The target was a thioredoxin-like fold domain-containing protein from Bacillales.

Target sequence: MNKNDLIEIFPSVVTNQTDCCDSDNNSEEGCCEESNQFFEESLELKEQLKEHFDKLVNVHLYNYELSMDRVLAQKKLSQLIQERGFGNISEDSVLRYVTPAVVVNGTLVSFATKPQMESVLKVLNK

Starting nanobody, numbered sequentially along the chain: QVQLVESGGGLVQPGGSLRLSCAASGFTVSKYFVAWFRQAPGKEREGVSWLSSNKRPPTYVDSVKDRFTISRHNANNTVYLQMNMLKPEDTAIYYCAARKVSPYLIGKDDFQYWGQGTQVTVSS

This is the structural model for those sequences.
């Protein structure tokens, strides 16, 4: 069996990039919770893929604290969204606008919406 | 039966404003990924703005950022595109498109439903 399938998961970022959990200003409440909620959607997909395939596929969950992951995500998603028929989104904006995203073997399967196992299965099954 | 109907296009001078409407029937617009596309003469159709079904922020491509605003009005099941500071290069047929959040198409058809389009012309 060939085990070279690659599933890349690009977690959501909140438009606000601050550590709002350290900010106790009530006028800015809610941003940490929404960031955590959206990130957990991508983590859930990773866990579902590992449970379903049991290491038969390669799953990469991007970590934007790593500068290489962030730069690669910016470049890759900017190119992929243009191939889908959208106008240009700069690398500075693309994570905010396109994530969460899922790429299966180089093909953009979902973007800017909750990542779902069904979308990955459809691509891998054919 | 799903239907999208665009309206609000017209002729406007550079620097002017228009508001496009996309009235949806046969589905609840808040549960769909909705986008505005445009096609200028002799060019390929391009997506310029979209809204996800969840609480994600609106999205804009660089050429329209800070000038266009997409919004959703659930009470009348309509998506709007407010276009300000219009330029001649914004001249195009504008289409509203929608797809289910869950289905992702491998045949390169990302959007299942399209309106017939509304013409926007920006000329001095």
């Amino acid at each position: 069996m060939n085990k070279n399938d690659l599933i890349e998961i690009f977690p959501s970022v909140v438009t606000n990039q601050t550590d709002c959990c350290d900010s106790d200003n009530n006028s800015e409440e809610g941003c940490c919770e929404e960031s955590n909620q959206f990130f957990e959607e991508s983590l859930e997909l990773k866990e579902q893929l590992k449970e379903h395939f049991d290491k038969l596929v390669n799953v990469h969950l991007y970590n934007y604290e790593l500068s290489m992951d962030r730069v690669l995500a910016q470049k890759k998603l900017s190119q992929l969204i243009q191939e889908r028929g959208f106008g240009n989104i700069s690398e500075d904006s693309v994570l905010r606008y396109v994530t969460p995203a899922v790429v299966v073997n180089g093909t953009l399967v979902s973007f800017a919406t909750k990542p779902q196992m069904e979308s990955v299965l459809k691509v891998l099954n054919k | 039966q799903v239907q999208l109907v665009e309206s609000g296009g017209g002729l406007v001078q550079p620097g002017g404003s228009l508001r496009l409407s996309c009235a949806a029937s046969g589905f609840t617009v808040s549960k769909y990924f909705v986008a505005w596309f445009r096609q200028a003469p002799g060019k390929e159709r391009e997506g310029v703005s979209w809204l996800s079904s969840n609480k994600r922020p609106p999205t804009y491509v660089d050429s329209v950022k800070d000038r266009f605003t997409i919004s959703r009005h659930n009470a009348n099941n309509t998506v709007y595109l407010q276009m300000n500071m219009l330029k001649p290069e914004d001249t195009a047929i504008y289409y509203c498109a929608a797809r289910k959040v869950s289905p992702y198409l491998i045949g390169k058809d990302d959007f299942q439903y399209w309106g017939q389009g509304t013409q926007v012309t920006v000329s001095s």

Every structure and binding effect described here was predicted by computation, not measured.

## Design 1: CDR2 and CDR3 charges

Arg56Phe/Asp110Asn scored far below the starting nanobody. Binder Arg56 had lain against target Phe38, Pro100 and Thr113 and formed a salt bridge with Glu41, while binder Asp110 had paired with target Arg84. The variant could not be placed reliably on the target, plausibly because both charge pairs were removed at once.

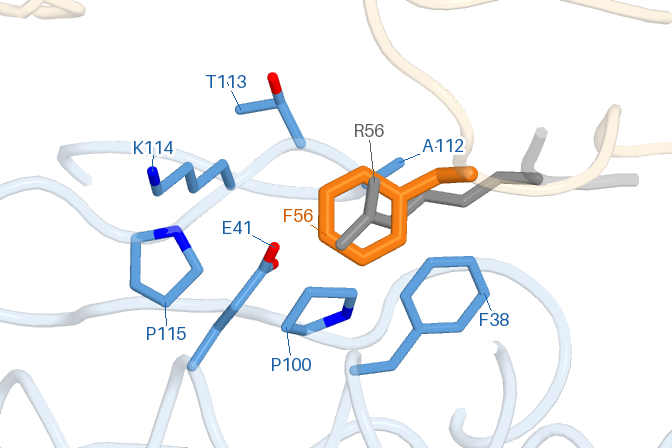
Arg56Phe, with the old side chain gray, the new one orange, and target residues including Phe38, Glu41 and Pro100 blue. Each close-up shows one of several predicted models, with close polar atoms joined by dashes; the text goes by what most predictions agree on, which may be fewer bonds.

## Design 2: Positions 58 and 59

The predicted effect of Pro58Ala/Thr59Tyr was strongly negative. Binder Thr59 had rested on target Tyr97 and hydrogen-bonded to its backbone, whereas Pro58 only grazed it. No dependable complex emerged. Tyrosine may have been too bulky, or losing proline may have loosened the loop.

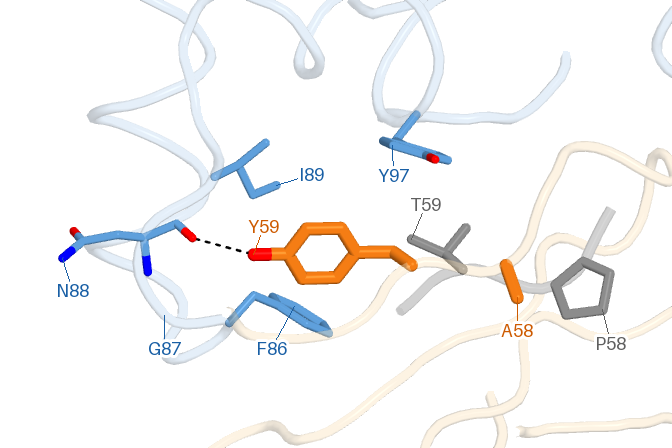
Pro58Ala/Thr59Tyr with target Ile89 and Tyr97.

## Design 3: Moving a CDR3 proline

Pro103Leu/Tyr104Pro scored above the start and became the running best. Binder Pro103 had made no lasting contact, and Tyr104 had only brushed target Val109 and Ser119. Now Pro104 packed against target Ser119 and Lys122, which Leu103 touched lightly. The unchanged binder Leu105 gained contact with target Leu108 and a backbone hydrogen bond to Val109, suggesting that the loop fitted better along that strand.

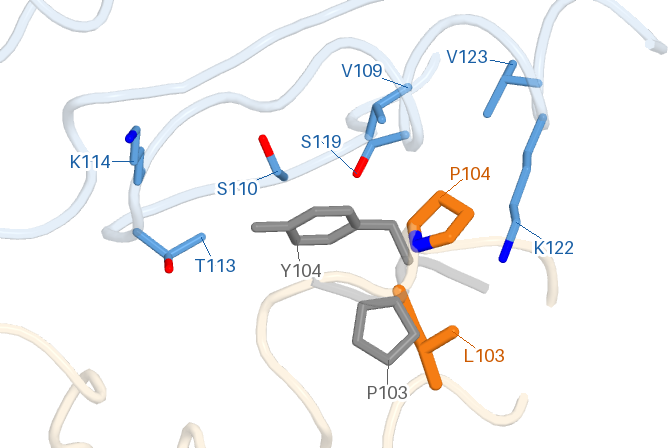
Pro103Leu/Tyr104Pro with target Val109, Ser119 and Lys122.

## Design 4: CDR2 and position 103

Ser52Met/Arg56Tyr/Pro57Leu/Leu103Glu was expected to be a weaker binder than the running best. Binder Tyr56 kept arginine's packing partners but replaced the salt bridge to target Glu41 with a hydrogen bond. Met52 lay on target Thr113 without serine's bond to the Ala112 backbone, and position 57 switched from target Val14 to Arg96. Binder Glu103 gained a salt bridge with target Lys122, apparently too little to offset these changes and lost packing at binder Trp50 and Leu105.

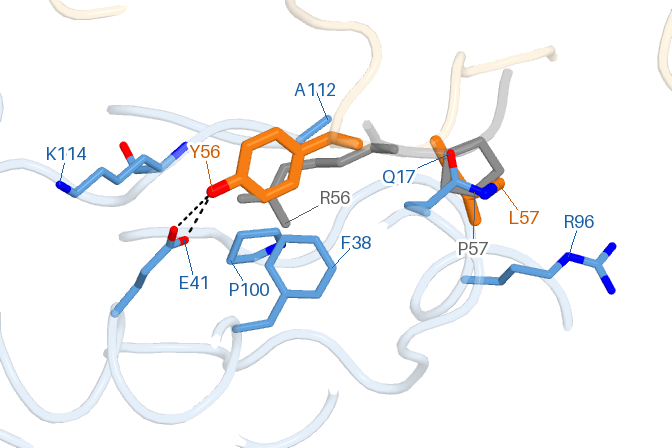
Arg56Tyr/Pro57Leu with target Phe38, Glu41 and Arg96.

## Design 5: Positions 52 and 59

With Ser52Val/Thr59Pro, the nanobody scored far below the running best. Binder Val52 touched target Ala112 but lacked the hydroxyl to bond with its backbone, while Pro59 still met target Tyr97. Binder Arg56 also lost its hold on target Phe38 and Glu41, so the pair probably disturbed the wider CDR2 loop.

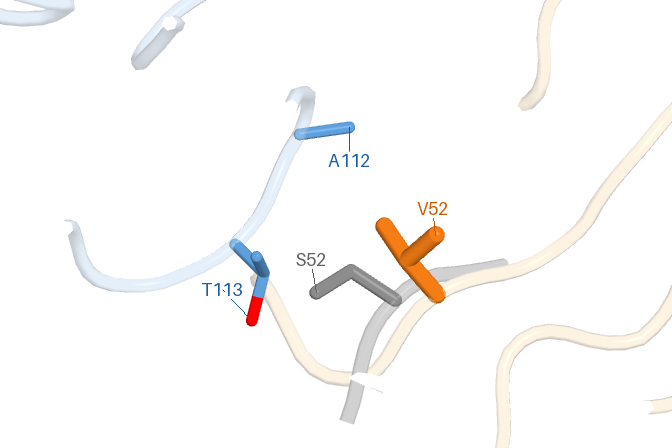
Ser52Val with target Ala112 and Thr113.

## Design 6: Positions 103 and 104

Leu103Gly/Pro104Tyr scored about level with the running best and was not kept. Binder Tyr104 covered target Ser119 and Lys122 as proline had, Gly103 made no stable contact, and the Val101 backbone gained a hydrogen bond to target Thr113. Since restoring tyrosine was tolerated here, the gain in design 3 may have owed more to removing Pro103 than to either new side chain.

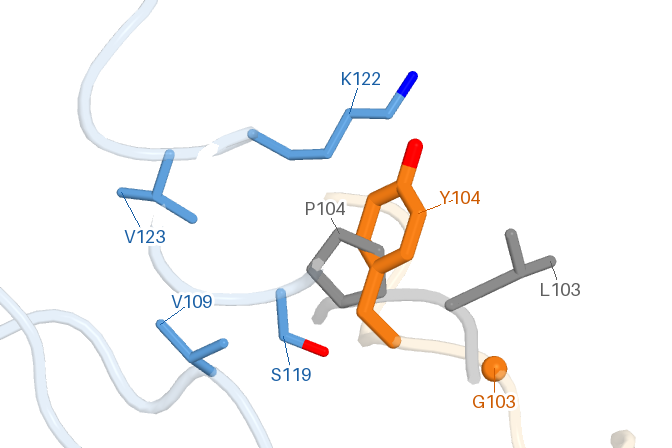
Leu103Gly/Pro104Tyr with target Ser119 and Lys122.

## Design 7: All three CDRs

Phe33Tyr/Ser53Ile/Arg56Thr/Phe111His had a large negative predicted effect. Binder Phe33 had packed against target Phe111, and the binder's own Phe111 against target Phe86, while Ser53 had no regular partner. The new binding mode was too uncertain to interpret. Threonine could not have kept the salt bridge to target Glu41, and more polar rings may have suited the hydrophobic surface less well.

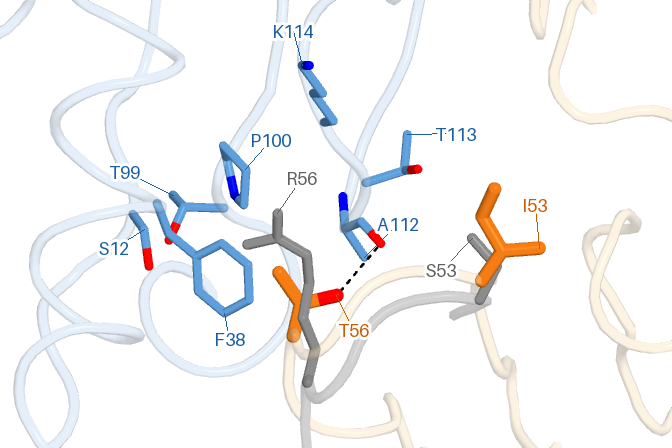
Ser53Ile/Arg56Thr with target Phe38, Pro100 and Thr113.

## Design 8: Net loop charge

Asn54Asp/Lys55Gly/Arg99Ile/Gly107Asp was expected to be a stronger binder and became the running best. Binder Asp54 hydrogen-bonded to the backbone of target Lys114, which asparagine had merely skimmed, despite sitting near the like charge of Glu41. Binder Phe33 added packing against target Ala112 and Thr113, and Ser52 bonded to the latter.

Binder Gly55 gave up a faint contact with target Phe38, and position 99 still had no steady partner. Asp107 lost glycine's backbone bond to target Arg84, and binder Phe37 and Gly47 lost contacts with the target's Gly85–Gly87 loop. Better seating around target Thr113 may have outweighed these losses, but no single substitution could be credited.

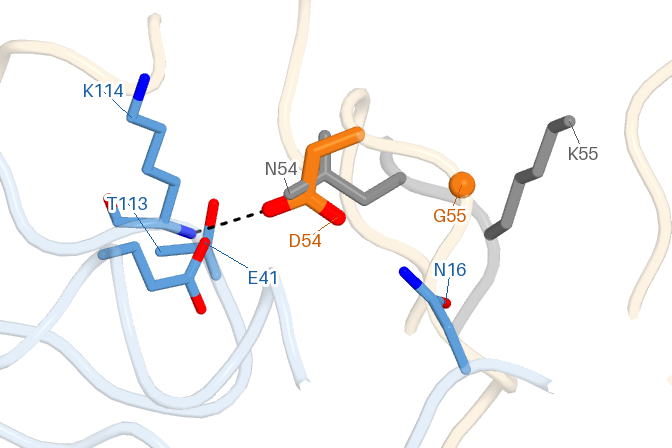
Asn54Asp/Lys55Gly with target Glu41, Thr113 and Lys114.

## Design 9: Two valines

The predicted effect of Val29Leu/Val101Ala was roughly neutral, and the running best stood. Binder position 29 engaged the target in neither form, and Ala101 grazed target Thr113 and Gln116 as valine had. Elsewhere, gains and losses seemed to cancel: for example, binder Phe37 regained target Phe86 while Ser52 lost its bond to target Thr113.

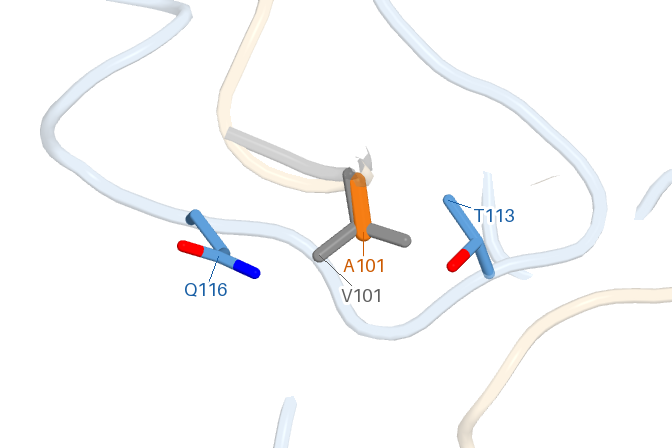
Val101Ala with target Thr113 and Gln116.

## Design 10: Positions 52 and 107

Ser52Tyr/Asp107Arg scored far below the running best. Binder Ser52 had nestled against target Thr113 and hydrogen-bonded to it, while Asp107 had lightly touched target Arg84 and Phe86. Without a trustworthy model of the variant, crowding by tyrosine and repulsion between the arginines were only possible explanations.

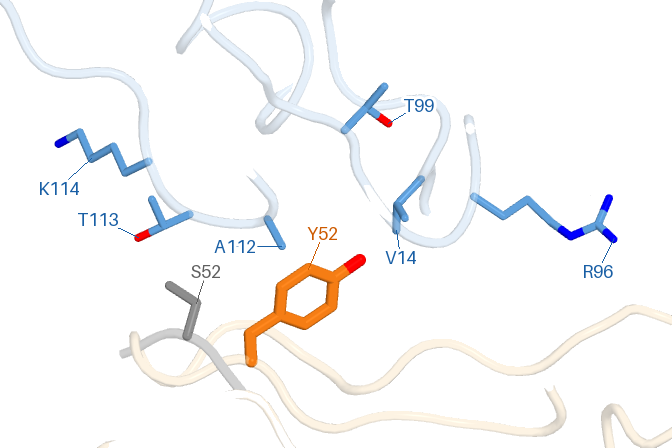
Ser52Tyr with target Ala112, Thr113 and Lys114.

## Design 11: Basic residues in CDR2

A much weaker binder was expected from Ser52Arg/Arg56Lys. Binder Arg52 traded serine's bond with target Thr113 for bonds to the backbone of Arg96, Tyr97 and Thr99. Binder Lys56 bonded to target Ser12, abandoning arginine's packing and its salt bridge with Glu41. In this pairing, keeping a positive charge at 56 did not preserve the interaction.

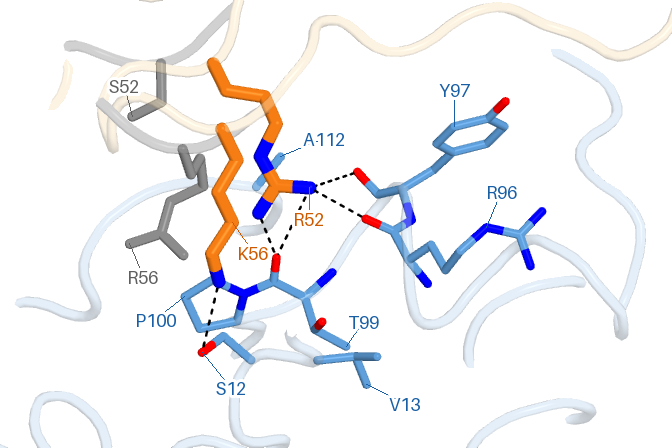
Ser52Arg/Arg56Lys with target Ser12, Arg96, Tyr97 and Thr99.

## Design 12: Positions 33 and 59

For Phe33Pro/Thr59Arg, the predicted effect was strongly negative. Binder Phe33 had spanned target Phe111, Ala112 and Thr113, but proline hardly reached Ala112. Arg59 bonded to the backbone of target Thr99 instead of Tyr97, and the nanobody shifted on the target. Both the missing ring and the longer side chain could have contributed.

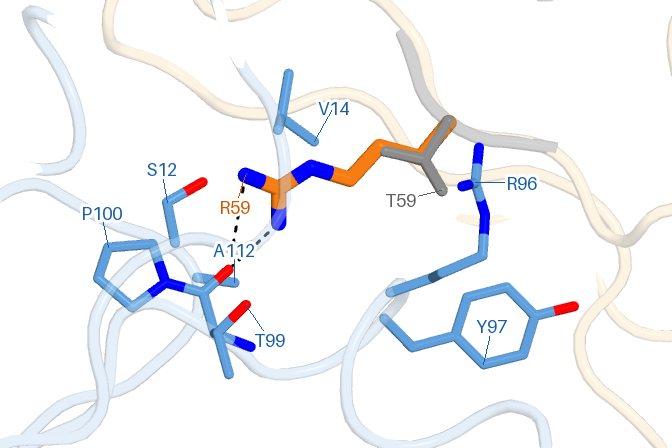
Thr59Arg with target Tyr97 and Thr99, the old binder overlaid on the new pose.

## Design 13: Position 56 and CDR3

Arg56Trp/Leu103Ala/Pro104Asp/Phe111Leu scored below the running best. Binder Trp56 packed broadly in arginine's site but could not pair charges with target Glu41. Ala103 touched target Ser119 and Lys122, while Asp104 kept Lys122 but lost proline's contacts with Ser119 and Val123. Binder Leu111 lost a marginal contact with target Phe86. The nanobody also moved, its Trp50 leaving target Ile89 and Phe111 for Tyr97, so lost hydrophobic packing may have added to the cost.

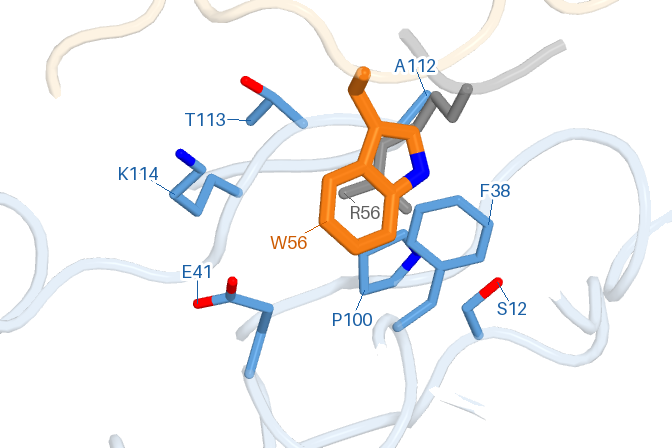
Arg56Trp with target Phe38, Glu41 and Pro100.

## Design 14: CDR2 and position 106

Asp54Lys/Arg56Tyr/Thr59Gln/Ile106Leu was expected to bind far more weakly than the running best. Binder Lys54 lost the bond to the target Lys114 backbone, Gln59 lost the one to target Tyr97, and Tyr56 again offered target Glu41 a hydrogen bond in place of a salt bridge. Leu106 moved from target Thr107 to Val109 and bonded through its backbone to Arg84, which seemingly did not compensate for the CDR2 changes.

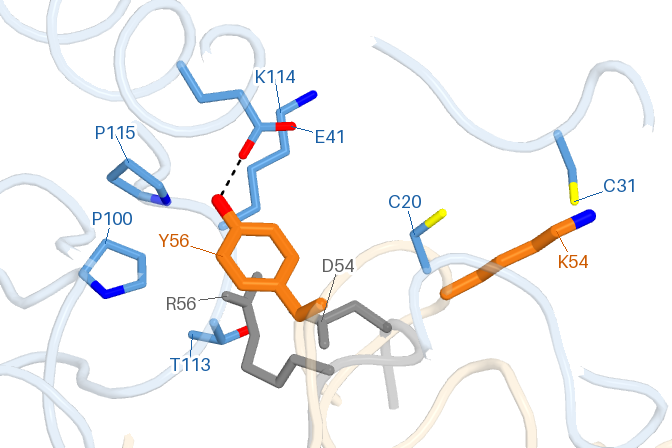
Asp54Lys/Arg56Tyr with target Glu41, Pro100 and Lys114.

## Design 15: Positions 59 and 101

The predicted effect of Thr59Asn/Val101Ala was positive, and both substitutions were kept. Binder Asn59 still lay against target Tyr97, but the bond to that residue's backbone passed to binder Trp50. Binder Tyr60 and Val61 gained packing on target Tyr97 and Ile89, respectively, although Ser52 lost its bond to target Thr113. Ala101 remained peripheral, as in the neutral design 9, making Asn59 the likelier cause, though it was never tested alone.

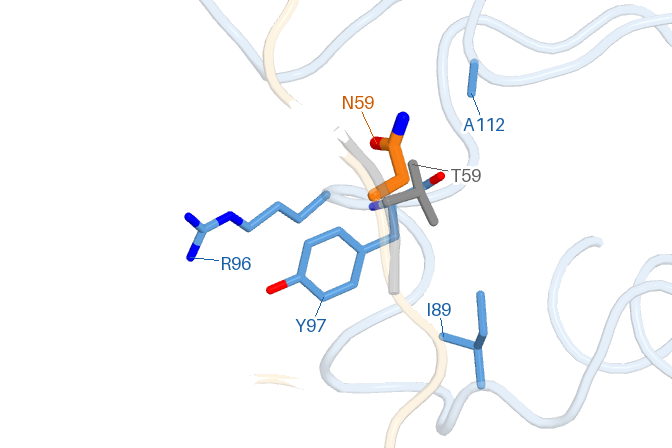
Thr59Asn with target Ile89 and Tyr97.

## What the target wants from a binder

Design 15 was the overall best and scored far above the start. It carried Asn54Asp/Lys55Gly/Thr59Asn/Arg99Ile/Val101Ala/Pro103Leu/Tyr104Pro/Gly107Asp.

Final sequence: QVQLVESGGGLVQPGGSLRLSCAASGFTVSKYFVAWFRQAPGKEREGVSWLSSDGRPPNYVDSVKDRFTISRHNANNTVYLQMNMLKPEDTAIYYCAAIKASLPLIDKDDFQYWGQGTQVTVSS

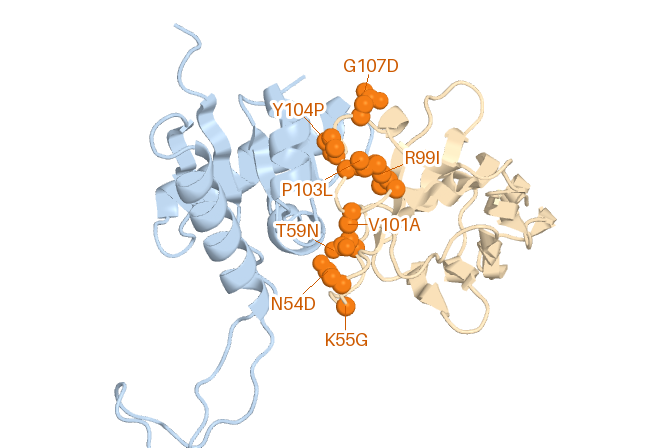
The final complex, with the target pale blue, the binder pale orange and side chains that differ from the start as orange spheres.

The predictions favored a hydrophobic center, with binder Phe33, Phe37, Trp50 and Leu105 covering target Phe86, Ile89 and Phe111. Beside it, binder Asp62 and Lys65 supplied hydrogen bonds to the target's Asn88–Ser93 stretch. Of these binder residues, only Phe33 was varied, so the case for the others rested on modelled contacts.

In CDR2, they favored a small serine at 52, aspartate at 54 for the target Lys114 backbone, and a compact polar residue at 59 against target Tyr97. Position 56 was best served by arginine, which combined packing with a salt bridge to target Glu41. In CDR3, they favored a backbone paired with target Val109 and a proline or tyrosine ring at 104 against the target's Ser119–Lys122 helix surface.

The predictions argued against replacing binder Arg56 or Phe33, enlarging Ser52, putting proline or a long or bulky residue at 59, and perhaps keeping proline at 103. Because every design combined substitutions, these preferences were inferences from the overall pattern.